The target is a DUF1330 domain-containing protein from Pseudovibrio.

Target sequence: MPKAYWVARVNIKDPDIYRFYMEAAPSVLRKHTGRILARGDKAEQLEGQEYHRHVIVEFDSMEDALNCYHSPEYQTAREFRNGIADVETVIVEGVD

Starting binder, a nanobody numbered sequentially along its chain: EVQLVESGGGQVETGGSLRLSCQASGSIASIKLVAWFRQRPGKEREFVATIEWEDDETTYGSSVKGRFTISRDNAKSTVYLQMNSLKPEDTAVYYCYAWKSDDESWGQGTQVTVSS

The predicted pose of the binder on its target:
């Protein structure tokens, strides 16, 4: 099965609250086969709309990535960031 | 394992006050923080306030800062949410939440209704 890639771009409006999401989310990703490949604020903006934080997570499959996103545990972690961050997240199937 | 029971919800007029209570029981020594969340009609559940268990440090959502106060009574193992200057937009089911290391507990929720 092809891998899947969760790609997120984030602008944090309230870092004090966003911290709770950052503390909760990594273990949930790992429980669903997620492996963080890139994460953080060190990025070079080359073109387009600027985002200050980027995250790339590899999953064993599209199904695993979707199950992670829709899991109760991930949705609870996500609730800490509702309304206090601009988040664009896509899950894309990898190439073989 | 931690059990949480909310109480203190009800109906109140705009500008009024309510105090919510969250009674914790079970393995409460392992709690790292307690939070209040709320779900407004037709909206996703959203963060309201936290109190960190070790040092009682508090954090508030921007829509409630200055109006709501989270506090704790260690002797009763109870967390409170004092809600002042209530607005119709504060109408929601309020949930108590406790986080331990890599586990969590939710209460059943208590309804708060703020009338015009």
């Amino acid at each position: 099965m092809p891998k899947a890639y969760w790609v997120a771009r984030v602008n944090i409006k309230d870092p004090d609250i966003y911290r709770f999401y950052m503390e909760a989310a990594p273990s949930v990703l790992r429980k669903h086969t997620g492996r963080i490949l890139a994460r953080g604020d060190k990025a070079e903006q080359l073109e387009g709309q600027e985002y200050h934080r980027h995250v790339i997570v590899e999953f064993d499959s599209m199904e695993d990535a979707l199950n992670c996103y829709h899991s109760p545990e991930y949705q609870t972690a996500r609730e800490f960031r509702n309304g206090i961050a601009d988040v664009e997240t896509v899950i894309v199937e990898g190439v073989d | 394992e931690v059990q949480l029971v909310e109480s203190g919800g009800g109906q109140v007029e705009t500008g009024g006050s309510l105090r919510l209570s969250c009674q914790a029981s079970g393995s409460i020594a392992s709690i790292k923080l307690v939070a209040w969340f709320r779900q407004r009609p037709g909206k996703e559940r959203e963060f309201v306030a936290t109190i960190e268990w070790e040092d009682d440090e508090t954090t508030y959502g921007s829509s409630v800062k200055g109006r709501f106060t989270i506090s704790r009574d260690n002797a009763k193992s109870t967390v409170y949410l004092q809600m002042n200057s209530l607005k119709p937009e504060d109408t929601a089911v309020y949930y108590c939440y406790a986080w331990k290391s890599d586990d969590e507990s939710w209460g059943q929720g208590t309804q708060v209704t703020v009338s015009s």

Every structure and binding outcome described here was computed, and none was measured.

## Variant 1: Glu52 and Glu104

The binder's Glu52, in CDR2, and Glu104, in CDR3, were both changed to Tyr. Glu52 had formed a salt bridge with target Arg19, while Glu104 had packed against target Thr76 and hydrogen-bonded to it. Predicted binding was reduced, so the starting design remained the baseline, the best design so far. The variant could not be placed reliably on the target. Losing either polar interaction may have been responsible.

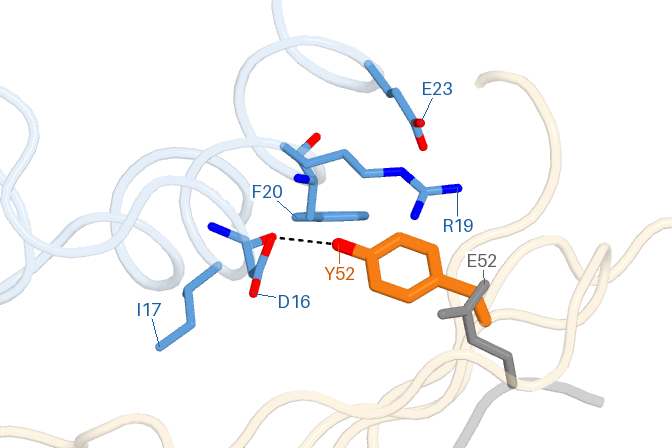
Glu52 to Tyr, with the old side chain in gray, the new one in orange, and target residues including Arg19 and Phe20 in blue. Only one of the repeated predictions is pictured each time, with dashes for its possible hydrogen bonds; only those that persist from model to model count as bonds in the text.

## Variant 2: Thr50 and Thr59

Two CDR2 edits, Thr50 to Ser and Thr59 to Met, replaced residues that rested against target Phe20. Computed binding went down, and neither edit was kept. No dependable binding geometry emerged, leaving it unclear whether the smaller serine or the longer methionine was the difficulty.

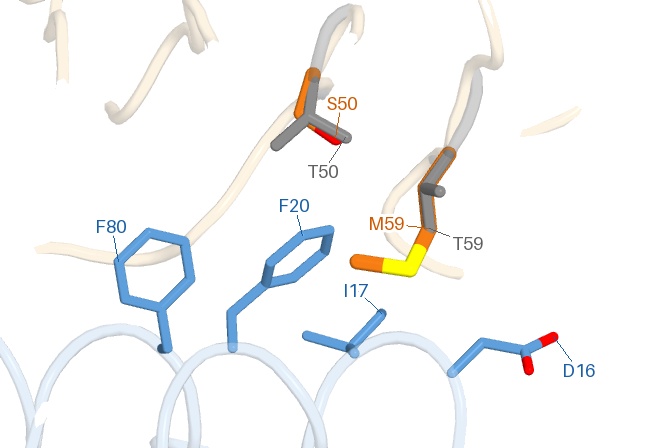
Thr50 to Ser and Thr59 to Met, superimposed on the baseline pose near target Asp16, Ile17, Phe20 and Phe80.

## Variant 3: Glu52

Binder Glu52, the salt-bridge partner of target Arg19, was changed on its own to Ser. Predicted binding was reduced, and the edit was dropped. The binder's placement was again uncertain. Serine is short and neutral, so the likely cost was the loss of a carboxylate able to reach and pair with the arginine.

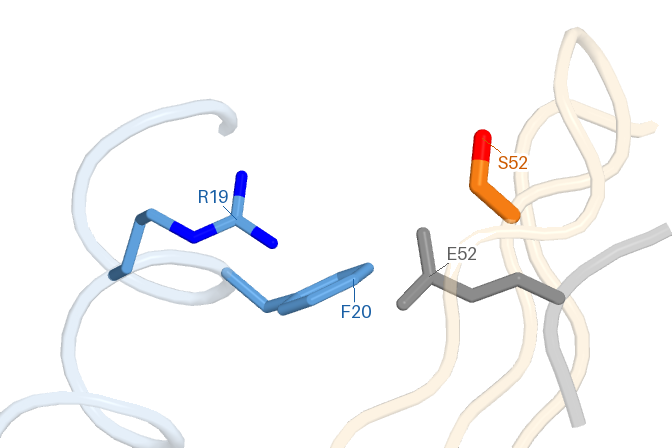
Glu52 to Ser beside target Arg19 and Phe20.

## Variant 4: Tyr97

In CDR3, Tyr97 was changed to Leu. The tyrosine had packed against target Thr76 and Phe80. Computed binding went up sharply, and this variant became the baseline.

Leu97 kept both partners, while the surrounding contacts shifted. Binder Ala35 now reached target Phe80, and binder Trp106 reached target Glu79. Two polar links disappeared: the salt bridge from binder Glu44 to target Arg78 and the hydrogen bond from binder Glu104 to target Thr76. The smaller, nonpolar leucine probably let the surfaces settle together, with a gain in packing that outweighed those losses.

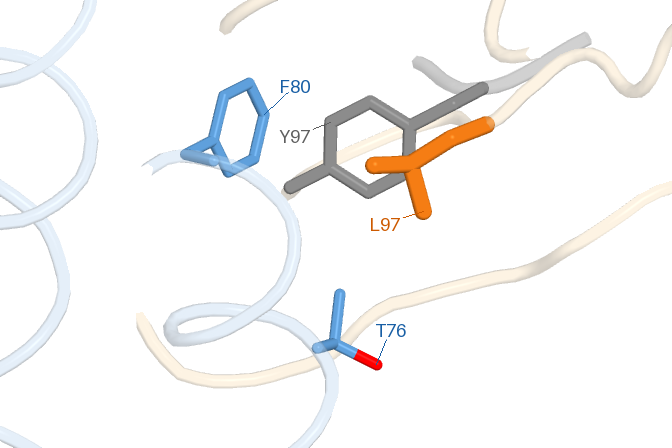
Tyr97 to Leu beside target Thr76 and Phe80.

## Variant 5: Thr50 and Glu104

The binder edits were Thr50 to Val and Glu104 to Thr, at positions touching target Phe20 and Thr76, respectively. Predicted binding was improved, and both edits entered the baseline.

Each new residue kept the same partner, so the contacts did not explain the gain. Valine replaces threonine's hydroxyl with a methyl group, which may suit an aromatic neighbor, and Thr104 removed a charge from the interface. Either could have helped.

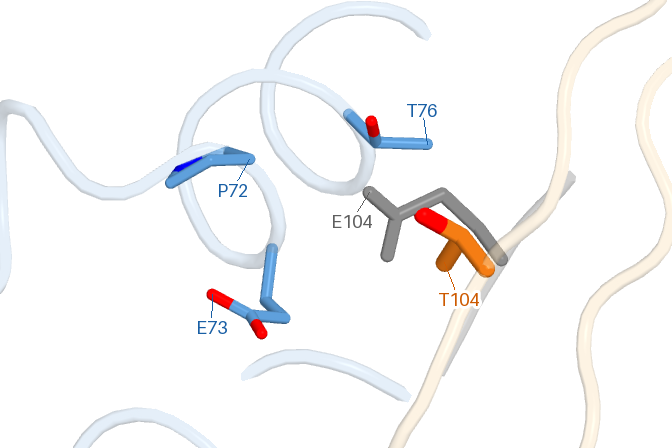
Glu104 to Thr near target Pro72, Glu73 and Thr76.

## Variant 6: Leu97 and Asp103

This variant combined Leu97 to Val with Asp103 to Glu in CDR3. The leucine had contacted target Thr76 and Phe80, and the aspartate had sat near the like charge of target Glu73. Computed binding went down, leaving the baseline in place.

Val97 only grazed Thr76 and no longer reached Phe80, while Glu103 found no consistent partner. Valine was probably too short for the space, although its effect was not isolated.

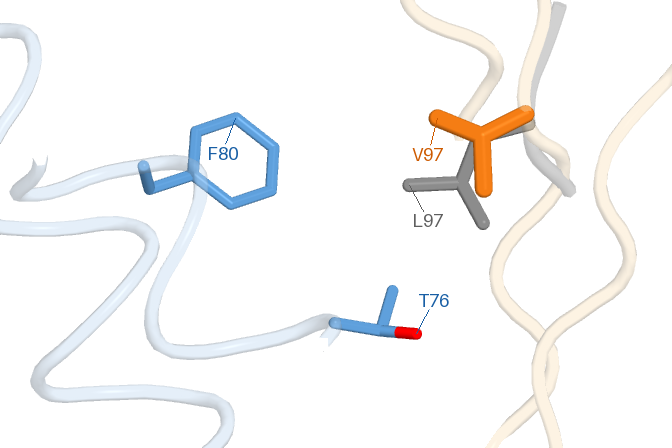
Leu97 to Val beside target Thr76 and Phe80.

## Variant 7: Leu33 and Thr59

Leu33 in CDR1 was changed to His, and Thr59 in CDR2 to Glu. Both had touched target Phe20, and Thr59 also lay against target Asp16. Predicted binding was greatly reduced, and the pair was discarded.

The packing partners were retained, but Glu59 brought a negative charge close to Asp16. Repulsion was one plausible cause, and the more polar histidine against Phe20 was another.

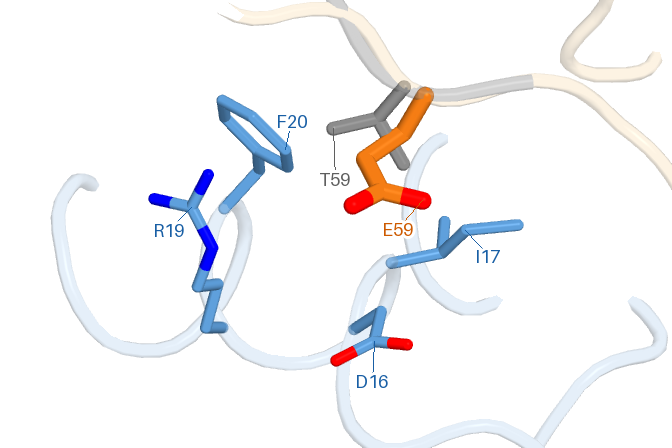
Thr59 to Glu among target Asp16, Ile17, Arg19 and Phe20.

## Variant 8: Ala35 and Glu52

Ala35 to Phe altered a CDR1 contact with target Phe80. It came with Glu52 to Gln, at a binder residue that paired with target Arg19, touched Phe20 and lay near the negative Glu23. Computed binding went down, and the baseline stood.

Phe35 reached both target Phe20 and Phe80, but binder Phe47 lost contact with Phe80. Gln52 still touched Phe20, without the salt bridge. Crowding, the missing charge or both may have mattered.

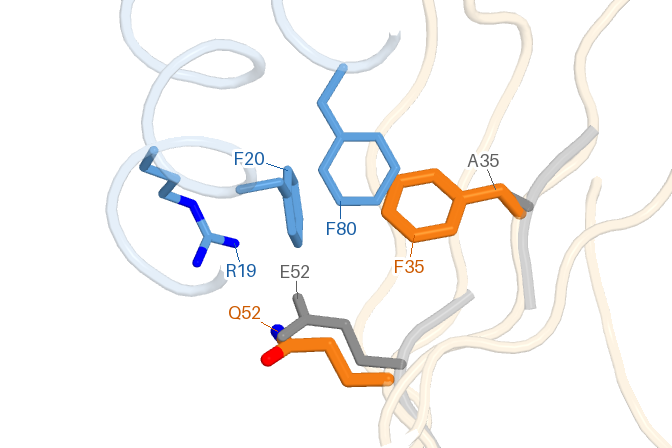
Ala35 to Phe and Glu52 to Gln with target Arg19, Phe20 and Phe80.

## Variant 9: Asp103

Binder Asp103, close to the similarly charged target Glu73, was changed to Asn. Predicted binding was essentially unchanged, so Asp103 stayed. The neutral asparagine made only marginal contact with Glu73, and the result suggested that any repulsion there had cost little.

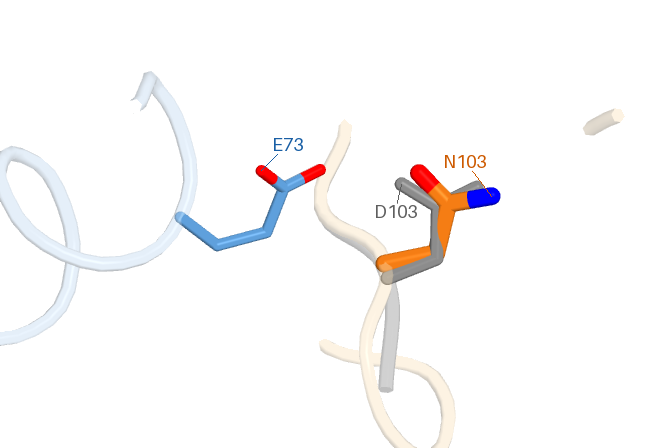
Asp103 to Asn near target Glu73.

## Variant 10: Leu33 and Leu97

Two binder leucines were replaced, Leu33 by Ser and Leu97 by Arg. The first had packed against target Phe20, the second against target Thr76 and Phe80. Computed binding went down steeply, and both leucines were retained.

The complex was too uncertain for new contacts to be assigned. Shrinking one hydrophobic side chain and putting a long, charged one in place of another probably left the target's aromatic rings poorly covered.

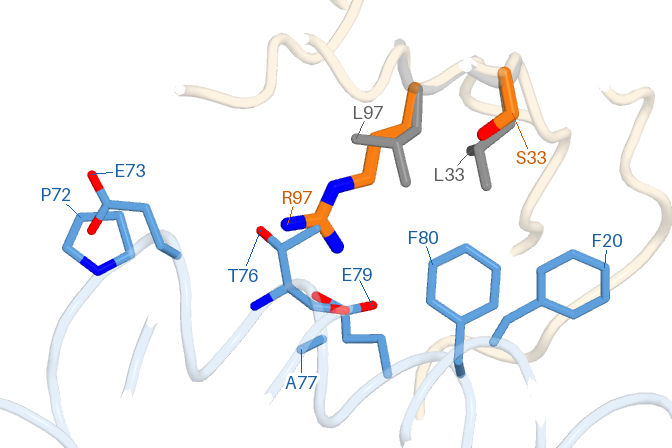
Leu33 to Ser and Leu97 to Arg, superimposed on the baseline pose near target Phe20, Thr76 and Phe80.

## Variant 11: Trp99 and Thr104

The CDR3 edits were Trp99 to Arg and Thr104 to Asn. The tryptophan had lain across target Ala24, Thr76, Ala77 and Phe80, and the threonine had touched Thr76. Predicted binding was improved, and the pair was carried forward in a new baseline.

Arg99 packed against Phe80 and hydrogen-bonded to the backbone of target Phe20, while Asn104 stayed against Thr76. Arginine offers both a long stem for packing and a tip that donates hydrogen bonds. That combination may have outweighed the broader tryptophan contact, though Asn104 could also have contributed.

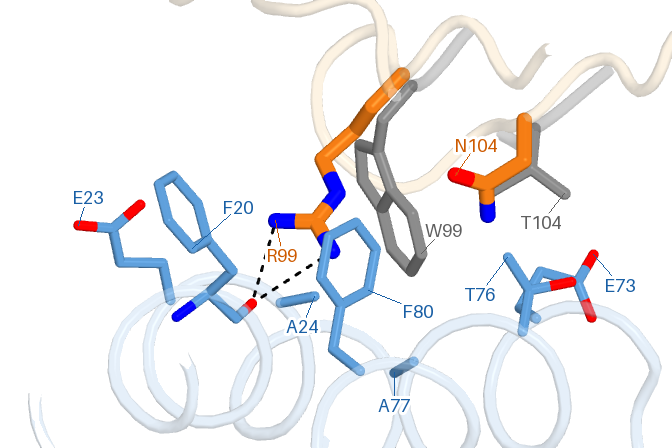
Trp99 to Arg and Thr104 to Asn with target Phe20, Ala24, Thr76, Ala77 and Phe80.

## Variant 12: Leu33

Binder Leu33, which rested on target Phe20, was changed to Trp. Computed binding went down, and leucine was kept.

Trp33 touched target Phe80 as well as Phe20, but other binder residues lost contacts: Ala35 with Phe80, Thr59 with Phe20, and Arg99 its backbone hydrogen bond. The large ring appeared to gain its reach at its neighbors' expense.

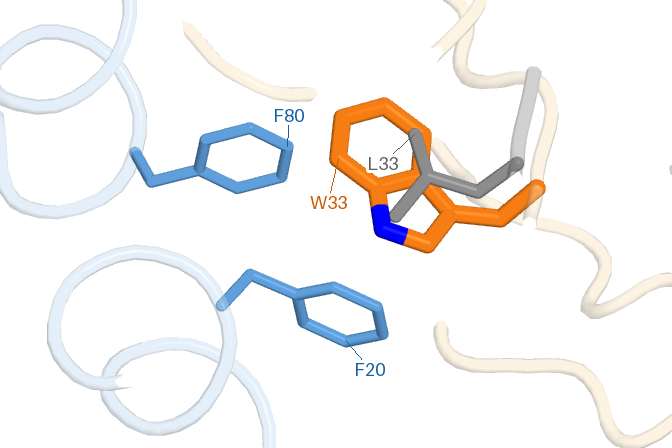
Leu33 to Trp beside target Phe20 and Phe80.

## Variant 13: Leu97 and Arg99

Leu97 to Lys was paired with Arg99 to Leu. Both original binder residues had touched target Phe80, with Leu97 also contacting Thr76 and Arg99 bonding to the Phe20 backbone. Predicted binding was strongly reduced, and the baseline was retained.

Lys97 scarcely reached Thr76, and Leu99 packed against Phe80 without the hydrogen bond. Binder Asn104 and Trp106 also lost their hold on Thr76. A charge in a nonpolar site and the missing hydrogen bond were both plausible causes.

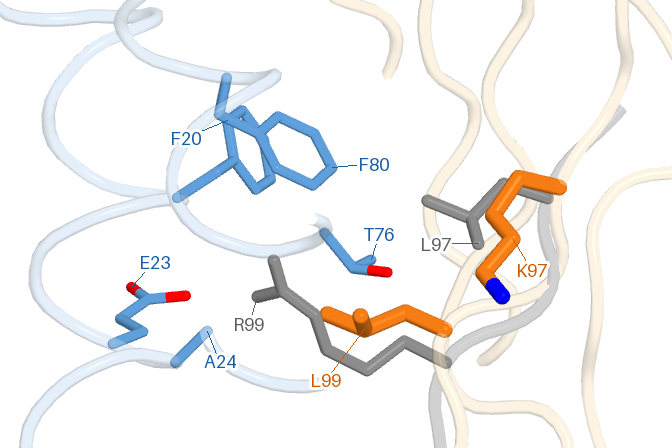
Leu97 to Lys and Arg99 to Leu near target Phe20, Thr76 and Phe80.

## Variant 14: Leu97 and Arg99 again

Binder Leu97 was returned to Tyr and Arg99 was changed to Gln, again altering the contacts with target Thr76, Phe80 and the Phe20 backbone. Computed binding went down markedly, and neither edit was adopted.

Tyr97 touched Thr76 and Phe80, while Gln99 merely brushed target Ala24 and Phe80. Binder Ala35 lost the Phe80 contact it had gained in variant 4, supporting the idea that tyrosine held the surfaces apart. The absent backbone hydrogen bond may have added to the loss.

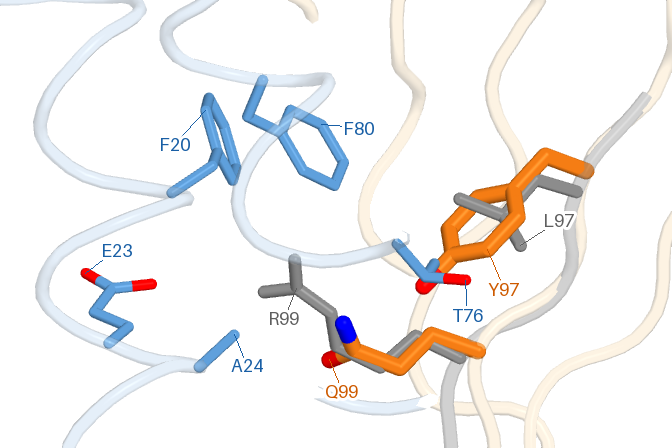
Leu97 to Tyr and Arg99 to Gln near target Phe20, Ala24, Thr76 and Phe80.

## Variant 15: Ala35

Ala35 to Phe was now made alone, at the binder's small contact with target Phe80. Predicted binding was greatly reduced, so alanine remained.

Phe35 again reached target Phe20 and Phe80. However, binder Glu52 and Thr59 came away from Phe20, and binder Leu97 from target Thr76. As in variant 8, a ring here disturbed packing elsewhere, suggesting that the site had room only for a small side chain.

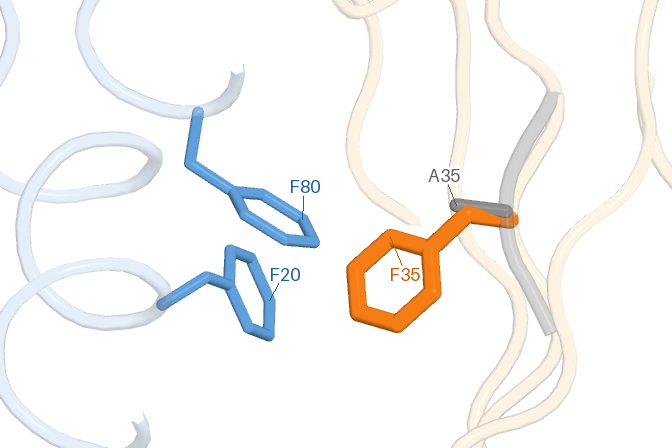
Ala35 to Phe beside target Phe20 and Phe80.

## Variant 16: Glu52 and Thr59

In CDR2, Glu52 to Tyr was combined with Thr59 to Met. Both original residues had touched target Phe20, with Glu52 also pairing with Arg19 and Thr59 contacting Asp16. Computed binding went down substantially, and the edits were set aside.

No reliable arrangement of the complex was found. The result fitted a role for the Arg19 salt bridge, but a cost from methionine could not be excluded.

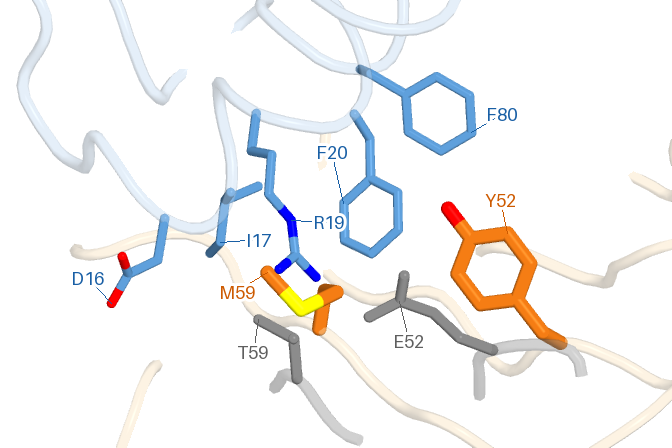
Glu52 to Tyr and Thr59 to Met near target Asp16, Arg19 and Phe20.

## Variant 17: Asp102 and Asn104

The CDR3 edits were Asp102 to Val and Asn104 to Asp. Asp102 had only skimmed target Ser27, Lys31 and Glu73, whereas Asn104 had packed against target Thr76. Predicted binding was about the same, and the baseline was kept.

Val102 lightly touched Glu73, and Asp104 maintained the Thr76 contact. Both positions seemed tolerant, unless opposing effects had canceled.

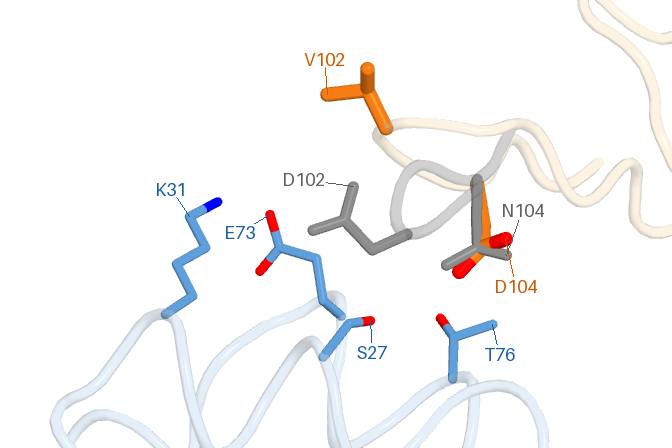
Asp102 to Val and Asn104 to Asp with target Ser27, Lys31, Glu73 and Thr76.

## Variant 18: Thr59

Binder Thr59, lying against target Asp16 and Phe20, was changed to Val. Computed binding held roughly steady, and threonine stayed. Valine has nearly the same shape and kept both contacts, which suggested that the hydroxyl group contributed little.

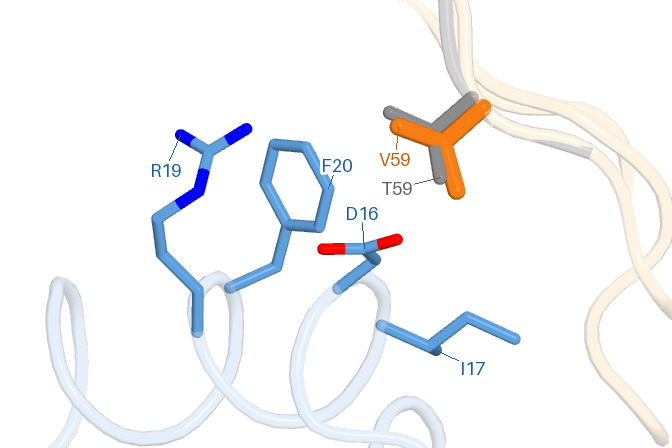
Thr59 to Val among target Asp16, Ile17, Arg19 and Phe20.

## Variant 19: Arg99

Binder Arg99 was changed to Lys. The arginine had packed against target Phe80 and hydrogen-bonded to the backbone of target Phe20. Predicted binding was sharply reduced, and the edit was rejected.

Lys99 made neither interaction and rested against target Ala24 instead. Since the positive charge was preserved, arginine's advantage probably lay in the reach and hydrogen-bonding geometry of its flat guanidinium group.

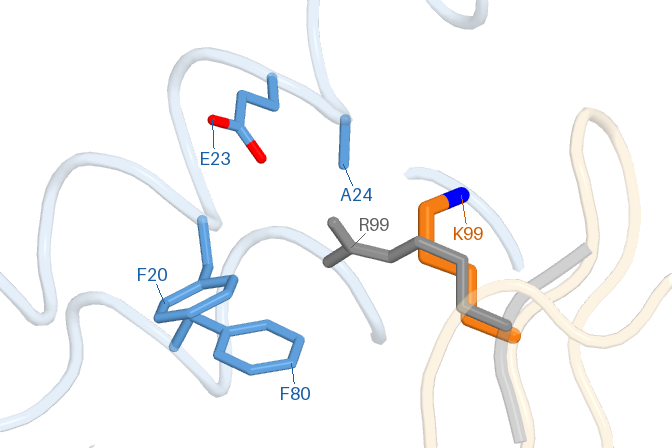
Arg99 to Lys near target Phe20, Glu23, Ala24 and Phe80.

## The final design and the target's preferences

The best design was variant 11, with predicted binding greatly improved over the start and a confidently modeled interface. Its net edits were Thr50 to Val, Tyr97 to Leu, Trp99 to Arg and Glu104 to Asn.

Final sequence: EVQLVESGGGQVETGGSLRLSCQASGSIASIKLVAWFRQRPGKEREFVAVIEWEDDETTYGSSVKGRFTISRDNAKSTVYLQMNSLKPEDTAVYYCLARKSDDNSWGQGTQVTVSS

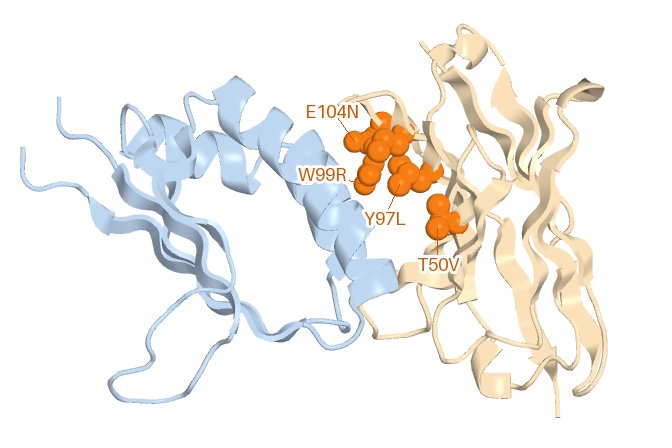
The final complex, with the target in pale blue, the binder in pale orange, and side chains that differ from the start as orange spheres.

The predictions favored a binder that fitted closely around the target's helical residues Phe20 and Phe80. Binder Leu33, Val50 and Thr59 covered Phe20, while binder Ala35, Phe37, Phe47 and Leu97 covered Phe80. The preferred side chains were medium-sized and aliphatic at binder positions 33 and 97, very small at 35, and compact and branched at 50 and 59. The unedited framework added contacts from Arg45 to target Glu79 and Asn82, and from Trp106 to target Thr76 and Glu79.

Among the binder's polar residues, the predictions favored glutamate at 52, paired with target Arg19, and specifically arginine at 99, bonded to the target backbone. Binder positions 102 to 104 appeared more permissive.

The clearest things to avoid were large aromatic rings at binder positions 33, 35 and 97, and replacement of Glu52 or Arg99. Polar residues at 33, a positive charge or shorter side chain at 97, and an acid at 59 also accompanied reduced predicted binding, although each was seen only alongside another edit.